Q: The target is a cell wall-binding repeat-containing protein, possibly just one domain of it: MRSGIVYIASGENYPDALSASAAAVQEYAPVFLVTKNSIPDATKAVLSSFKPLRIVVLGGPNTISDAVVSEIGQYLRP

The starting antibody Fv, numbered sequentially along each chain, is: VH: QVQLVQSGAEMKKPGSSVKVSCKASGGTFRIYAIDWVRQAPGQGLEWMGGILPIFGTTKYAEKFQGRLTITADRATNTAYMELSSLRFEDTAIYYCARLVIVGFIPGPIDYWGQGTLVTVSS VL: DIVMTQSPLSLPVTPGEPASISCRSNQSLVLGGDLNLLNWYLQRPGQSPQVLIYFASLRAPGVPDRFSGSGSGTDFTLKISRVEAEDVGVYYCMQSLQYPLTFGPGTKVDIK

Predicted starting complex, target first:
Amino acid sequence: MRSGIVYIASGENYPDALSASAAAVQEYAPVFLVTKNSIPDATKAVLSSFKPLRIVVLGGPNTISDAVVSEIGQYLRP
Amino acid sequence: QVQLVQSGAEMKKPGSSVKVSCKASGGTFRIYAIDWVRQAPGQGLEWMGGILPIFGTTKYAEKFQGRLTITADRATNTAYMELSSLRFEDTAIYYCARLVIVGFIPGPIDYWGQGTLVTVSS
Amino acid sequence: DIVMTQSPLSLPVTPGEPASISCRSNQSLVLGGDLNLLNWYLQRPGQSPQVLIYFASLRAPGVPDRFSGSGSGTDFTLKISRVEAEDVGVYYCMQSLQYPLTFGPGTKVDIK
């Protein structure tokens, strides 16, 4: 959150090794979990409040759909 | 539709242990935490601890540290709590609850199980 | 630990009347300047709790619009614009800013 960067990853396909890394860096560049086709409502509320400067999507369209990626982009700071 | 179904009521003696299960269905198990909240007869709600299955991480309220173990089986979408060294004051309804986690910040509990009555008596 | 208090602890109502429940914390629940990590639950008699309001003011899916939440920082209010018989039960606030998660003592809403 301090860096202005948010990572988006699928909780359905998130490898265990990345889970340990994600836990260690959450305070500086948090990883928000989605499913392939949806964003949890509370996660949307946090994204809307934070208005990140950059969003990094971890995975391709088979992991996180183009519809979810498009919706996530709407939370970027103008 | 999201549903949390808990195991049935338990009658226990002081000094024994109880293990309560919570099976989640109708939603994504892995991206939410499963927390345990208890309610003694006529009393309010007390958070005990929780597990975030995707990371395998657990948190416990200090008063339960050493007696409470929370686990999850991702293959069956089931969380468990085990409370050992039971005392009379552990008599309560035990709820499992789905907690939304956003980054490291705990969010709302959005679904609750039906509750499991654990009675500790001689 | 963050201590949560509620007032009143008991609230007798007549159906059709408004109701208001206060929740206070001993620490600010604000994250990022405008996100308040305060949630409201209703436990009807003999039932599990259910979420009404999350992040102080957002209604959970399926919650009627007669329920509204407001407040920020350390002071929060749940309002019911017109109480219905099905609204009887105990209302709890809960902070979700930090572990351990802590609840208020509850406000019992009952028909006079």

A: All structures and binding effects here are computed predictions, not laboratory measurements.

Q: What does the first round, heavy-chain F55W/G103P/I105S with light-chain D34S, do?

A: It is predicted to be very harmful. Originally, heavy-chain F55 rests against target Y14, S19 and L33, heavy-chain G103 skims Q26, V31 and F32, and light-chain D34 hydrogen-bonds to S49. The variant has no reliable placement, so the cause is unclear. The start remains the working design.

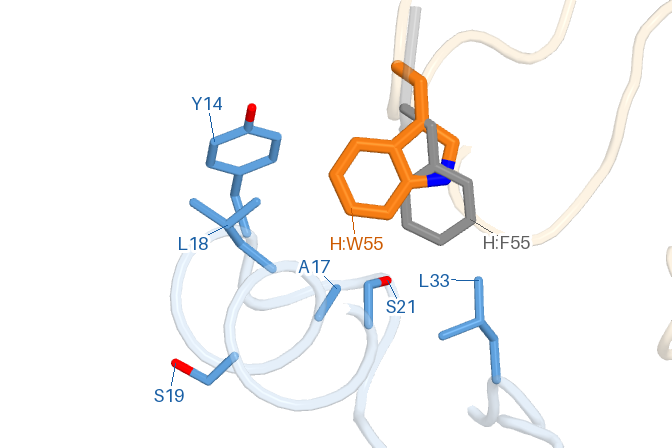
Heavy-chain F55W near target Y14, S19 and L33, with the old side chain gray, the new one orange and target residues blue. The close-ups each come from a single predicted structure, whose polar contacts are dashed; the text goes by what most predictions agree on, which may be fewer bonds.

Q: What about heavy-chain V100D/P108F with light-chain P61G?

A: These are predicted to improve binding, and all are carried forward. In CDR-H3, V100 simply lay against target A42; D100 also hydrogen-bonds to the backbone of D41 and A42. They begin a helix, where exposed backbone NH groups could suit a carboxylate. F108 covers D41 as well as proline's partner A42. Light-chain G61 loses a faint D41 contact, and heavy-chain R30 its hydrogen bond to E12. No single substitution can take the credit.

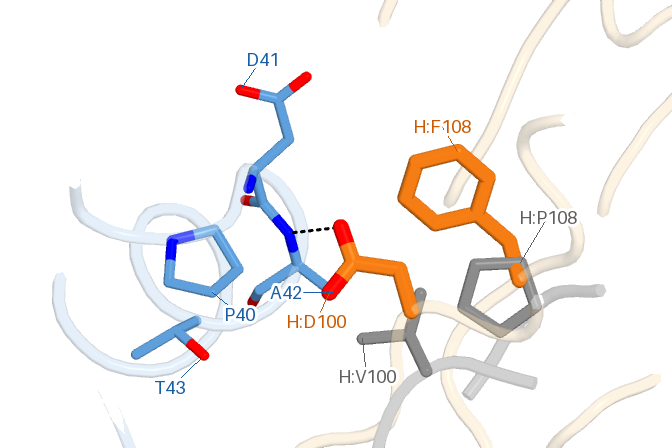
Heavy-chain V100D/P108F with target P40, D41, A42 and T43.

Q: And light-chain G32T?

A: It is predicted to be harmless, with no real gain, and is not kept. This CDR-L1 position trades a glancing contact with target F50 for one with S49, while light-chain L35 picks up A45.

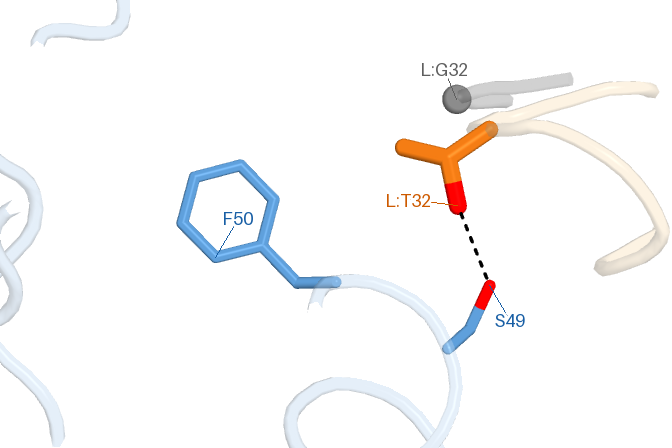
Light-chain G32T beside target S49 and F50.

Q: How does heavy-chain I54G/I105F with light-chain L35F fare?

A: Binding is predicted to be severely impaired, and the complex becomes uncertain. Heavy-chain I54 in CDR-H2 sat against target G11 and L33, and light-chain L35 against V46 and S49. Glycine may leave a gap at the first site, and phenylalanine may crowd the second.

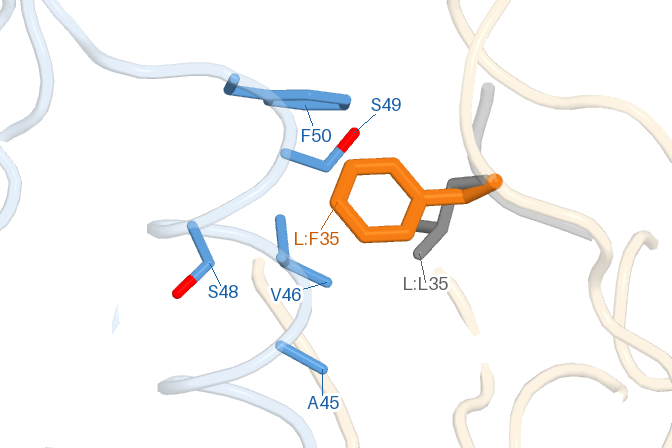
Light-chain L35F, overlaid on the earlier design's pose, near target A45, V46 and S49.

Q: What happens with heavy-chain I31V/I54T/F108W?

A: This set is predicted to be very harmful, leaving no trustworthy pose. I31 in CDR-H1 lay against target G11, L33, V34 and P40, sharing G11 and L33 with I54. Shortening both may uncover that largely nonpolar patch, though the bulkier tryptophan could also matter.

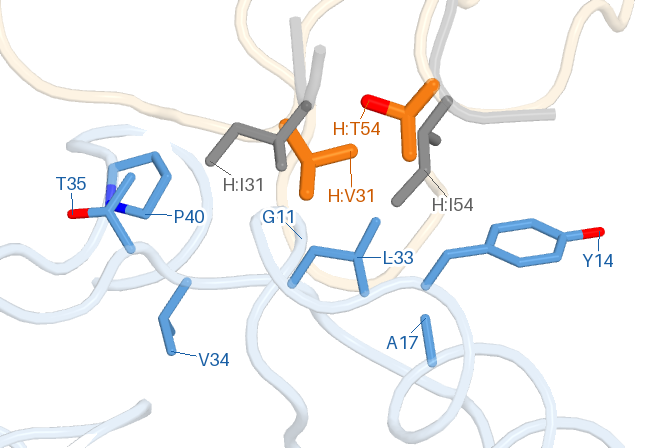
Heavy-chain I31V/I54T, overlaid on the earlier design's pose, near target G11, L33, V34 and P40.

Q: Next is heavy-chain R30S with light-chain L35S.

A: The pair is predicted to impair binding, and the pose is unresolved. R30 only grazed target G11 and E12, whereas L35 sat firmly on V46 and S49. Losing leucine's nonpolar cover of that helix is the likelier cause, though it is not isolated.

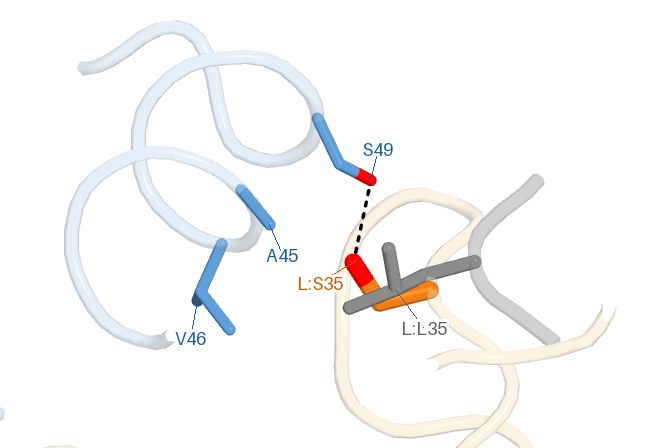
Light-chain L35S near target A45, V46 and S49.

Q: What does heavy-chain F108Y do alone?

A: Predicted binding is about unchanged. Tyrosine keeps the contact with target A42 but loses D41, and its hydroxyl brings no evident benefit. The working design retains phenylalanine.

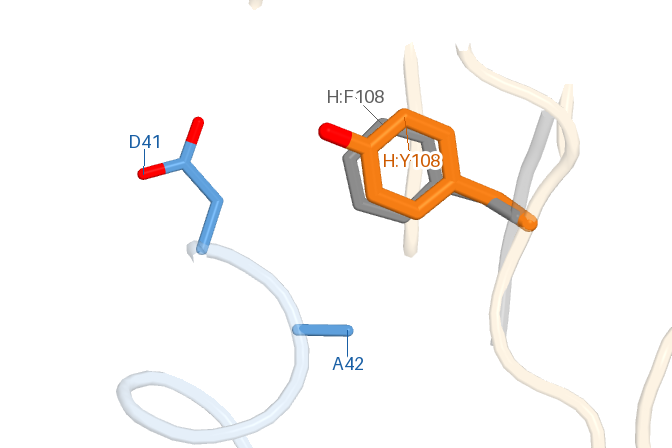
Heavy-chain F108Y beside target D41 and A42.

Q: And heavy-chain F55Y with light-chain Y54M/F55G?

A: They are predicted to impair binding greatly. Heavy-chain F55 met target Y14; light-chain F55 in CDR-L2 covered A42 and A45, while framework Y54 brushed D41 and A45. Alanines let a ring approach a helix closely, so removing it may be costly, but no dependable pose confirms this.

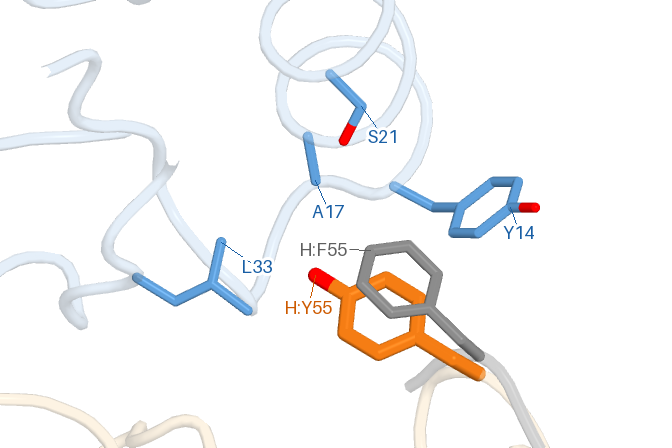
Heavy-chain F55Y, overlaid on the earlier design's pose, near target Y14, A17 and L33.

Q: How about heavy-chain Y32W with light-chain L31W/L35N/Y54R?

A: The combination is predicted to be very harmful, and its placement is doubtful. Heavy-chain Y32 leaned on target P40, and light-chain L31 on F50. Tryptophans may be too large there, and asparagine is a polar substitute for L35 against V46.

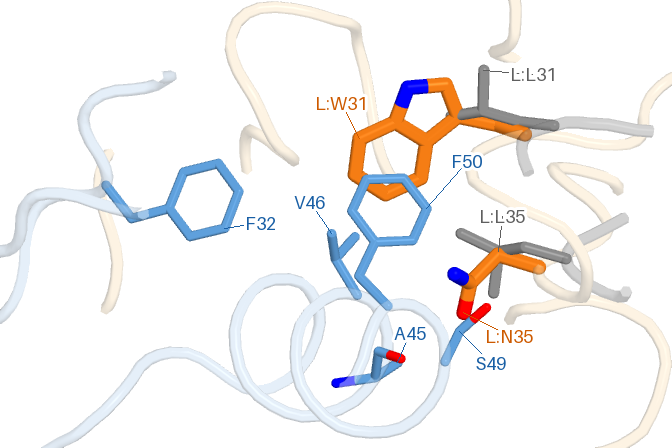
Light-chain L31W/L35N, overlaid on the earlier design's pose, near target V46, S49 and F50.

Q: What comes of heavy-chain R30M?

A: It is predicted to be helpful and joins the working design. Arginine grazed target G11 and E12; methionine grazes only G11. The contacts do not explain the gain, though they suggest that the charge was dispensable.

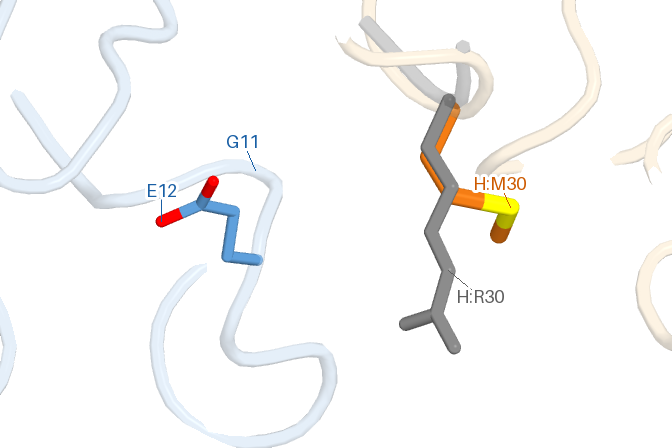
Heavy-chain R30M near target G11 and E12.

Q: Then heavy-chain T28S/D100M/F108Y with light-chain V30L?

A: This round is predicted to be harmful. M100 touches target P40 but gives up the backbone hydrogen bonds to D41 and A42. S28 leaves T35 and just reaches E12, and heavy-chain Y32 loses P40. Contacts gained elsewhere with S21, A42 and V46 do not compensate. Since F108Y was neutral alone and light-chain position 30 stays off the target, D100M and T28S are the main suspects.

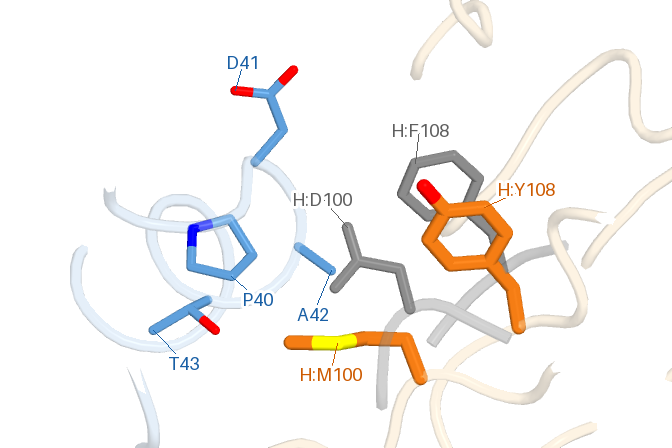
Heavy-chain D100M/F108Y with target P40, D41 and A42.

Q: What about heavy-chain A33S with light-chain G32T?

A: Together they are predicted to improve binding, and both are kept. Where glycine brushed target S49, T32 hydrogen-bonds to it through its own backbone, and light-chain L35 again gains A45. Heavy-chain position 33 makes no lasting contact either way. G32T alone was neutral earlier, so the gain may depend on S33 or the intervening R30M.

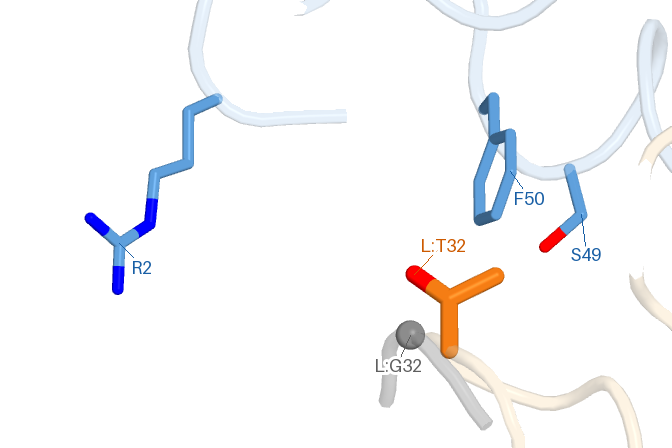
Light-chain G32T with target R2, S49 and F50.

Q: And heavy-chain I54V/F108Y with light-chain F55K?

A: Binding is predicted to be sharply impaired, with no credible pose. I54 lay against target G11, Y14 and L33, and valine has less reach. Lysine puts a charge where a ring covered A42 and A45. Either seems likelier to be responsible than the previously tolerated F108Y.

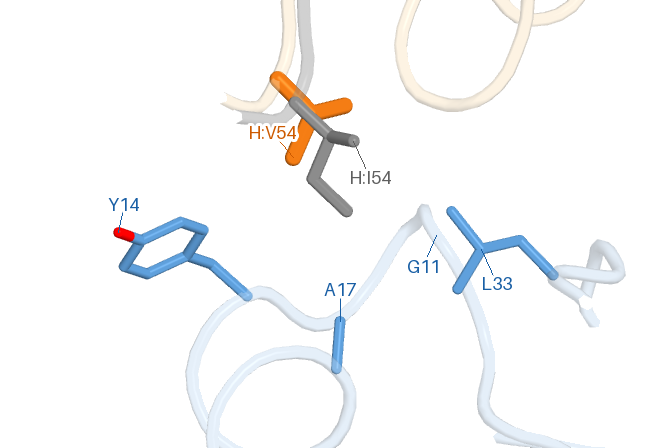
Heavy-chain I54V, overlaid on the earlier design's pose, near target G11, Y14 and L33.

Q: What does heavy-chain G103K do?

A: By itself it is predicted to be very harmful. Glycine only skimmed the target strand at V31 and F32, yet with lysine the complex cannot be placed reliably. There may be no room for a side chain, or CDR-H3 may need glycine's backbone flexibility. Either would fit the round containing G103P.

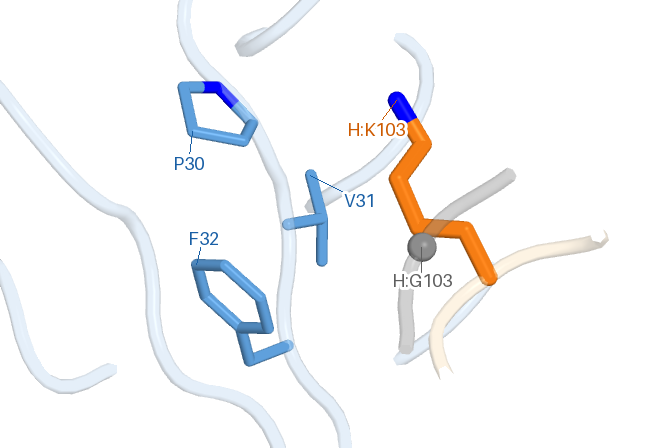
Heavy-chain G103K near target P30, V31 and F32.

Q: How does light-chain L35F/Y54R/L58I turn out?

A: It is predicted to impair binding severely, leaving the pose in doubt. L35 spanned target A45, V46 and S49, while Y54 and L58 lightly met D41 and A45, respectively. Leucine's size and nonpolar character may both matter, although its replacements always come with other substitutions.

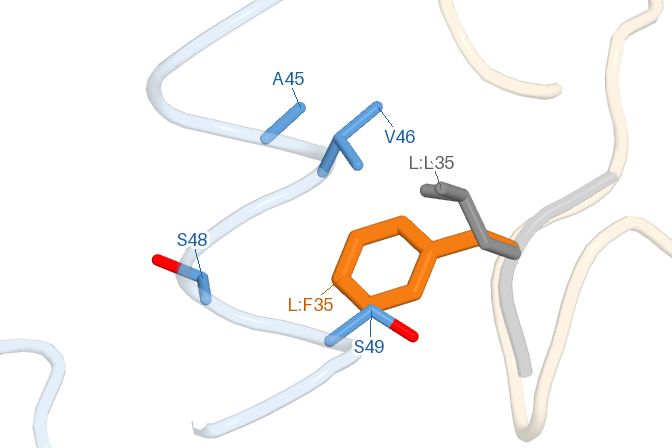
Light-chain L35F, overlaid on the earlier design's pose, near target A45, V46 and S49.

Q: What about heavy-chain D100P/V102S with light-chain L31Y/T32N?

A: These are predicted to be very harmful, despite new contacts. S102 hydrogen-bonds to target T43, Y31 meets F50, N32 bonds to the side chain and backbone of S49, and heavy-chain T28 bonds to E12. However, P100 loses the backbone bonds to D41 and A42, and serine replaces a valine nestled among F32, A42, T43 and V46. Those losses plausibly outweigh the additions.

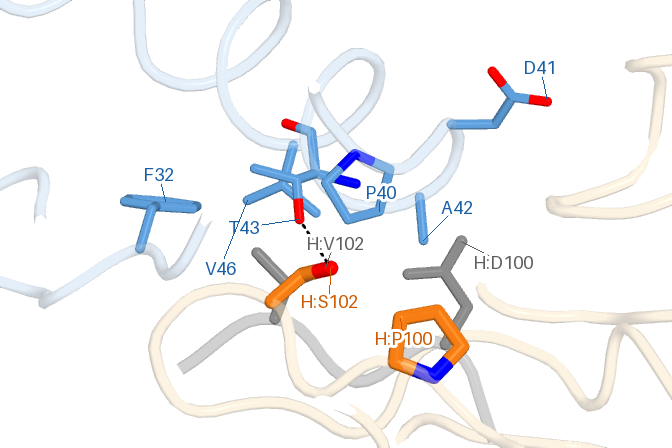
Heavy-chain D100P/V102S with target F32, D41, A42, T43 and V46.

Q: And heavy-chain G56D/F104M with light-chain V30L/G33Y?

A: The set is predicted to be helpful and enters the working design. Y33 gains a light touch on target S49, while the other positions make no consistent contact before or after. That hardly explains the improvement; an effect on loop shape is possible.

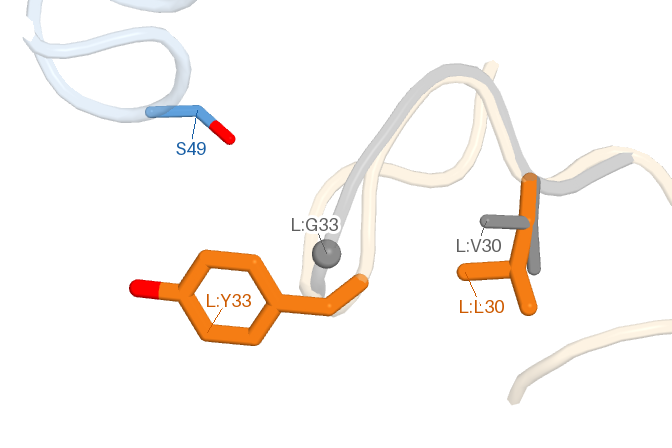
Light-chain V30L/G33Y near target S49.

Q: What happens with heavy-chain T28H/I54T/D100F/G103V?

A: They are predicted to impair binding greatly, and no convincing pose emerges. T28 rested on target T35, and I54 on G11, Y14 and L33. Phenylalanine cannot make the side-chain hydrogen bonds of D100, and valine adds bulk beside V31 and F32. Any of these could contribute.

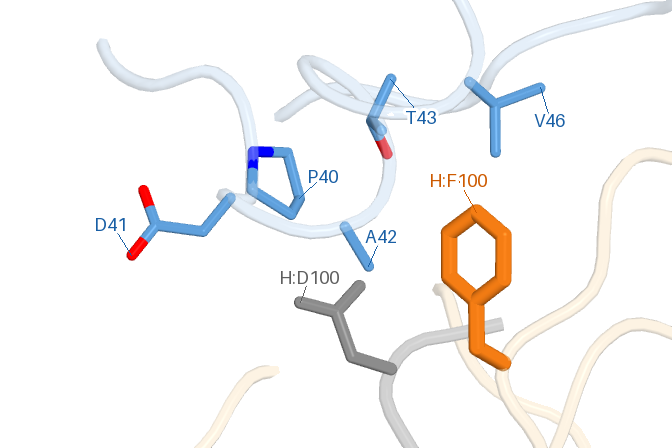
Heavy-chain D100F near target P40, D41 and A42.

Q: Which design is best overall?

A: The one carrying heavy-chain R30M/A33S/G56D/V100D/F104M/P108F and light-chain V30L/G32T/G33Y/P61G. It is predicted to bind far better than the start, with moderate confidence in its interface: VH: QVQLVQSGAEMKKPGSSVKVSCKASGGTFMIYSIDWVRQAPGQGLEWMGGILPIFDTTKYAEKFQGRLTITADRATNTAYMELSSLRFEDTAIYYCARLDIVGMIPGFIDYWGQGTLVTVSS VL: DIVMTQSPLSLPVTPGEPASISCRSNQSLLLTYDLNLLNWYLQRPGQSPQVLIYFASLRAGGVPDRFSGSGSGTDFTLKISRVEAEDVGVYYCMQSLQYPLTFGPGTKVDIK

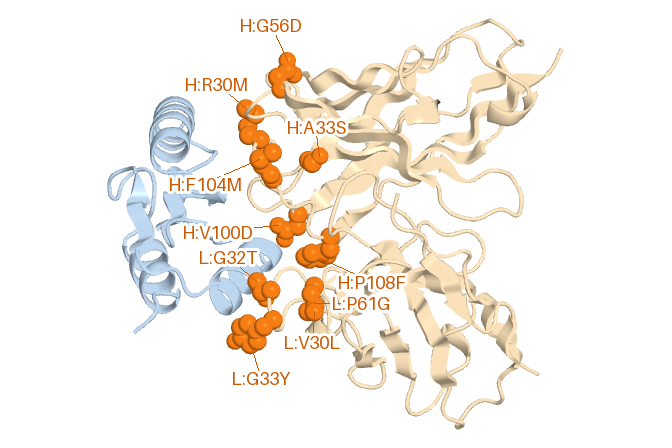
The whole final complex, with the target pale blue, the binder pale orange and side chains that differ from the start as orange spheres.

Q: What does this target want from a binder?

A: The predictions favor close nonpolar cover of the target helix from D41 to F50, with well-placed hydrogen bonds at its ends. On the heavy chain, that means aspartate at 100 for the D41 and A42 backbone, valine at 102 among F32, A42, T43 and V46, and phenylalanine or tyrosine at 108 over A42. Along the same helix, light-chain F55 covers A42 and A45, L35 covers A45, V46 and S49, and L31 meets F50, while polar T32 and D34 bond to S49.

The neighboring target patch around G11, Y14 and L33 appears to suit full-sized isoleucines at heavy-chain 31 and 54, flanked by heavy-chain T28 on T35, Y32 on P40 and F55 on A17. At the edge, heavy-chain 30 does better with methionine than arginine.

The predictions argue against replacing heavy-chain G103 or D100, shrinking those isoleucines, making heavy-chain V102 polar, or exchanging light-chain L35 or F55. Of these warnings, only G103 rests on a lone substitution; the rest are inferred from combinations.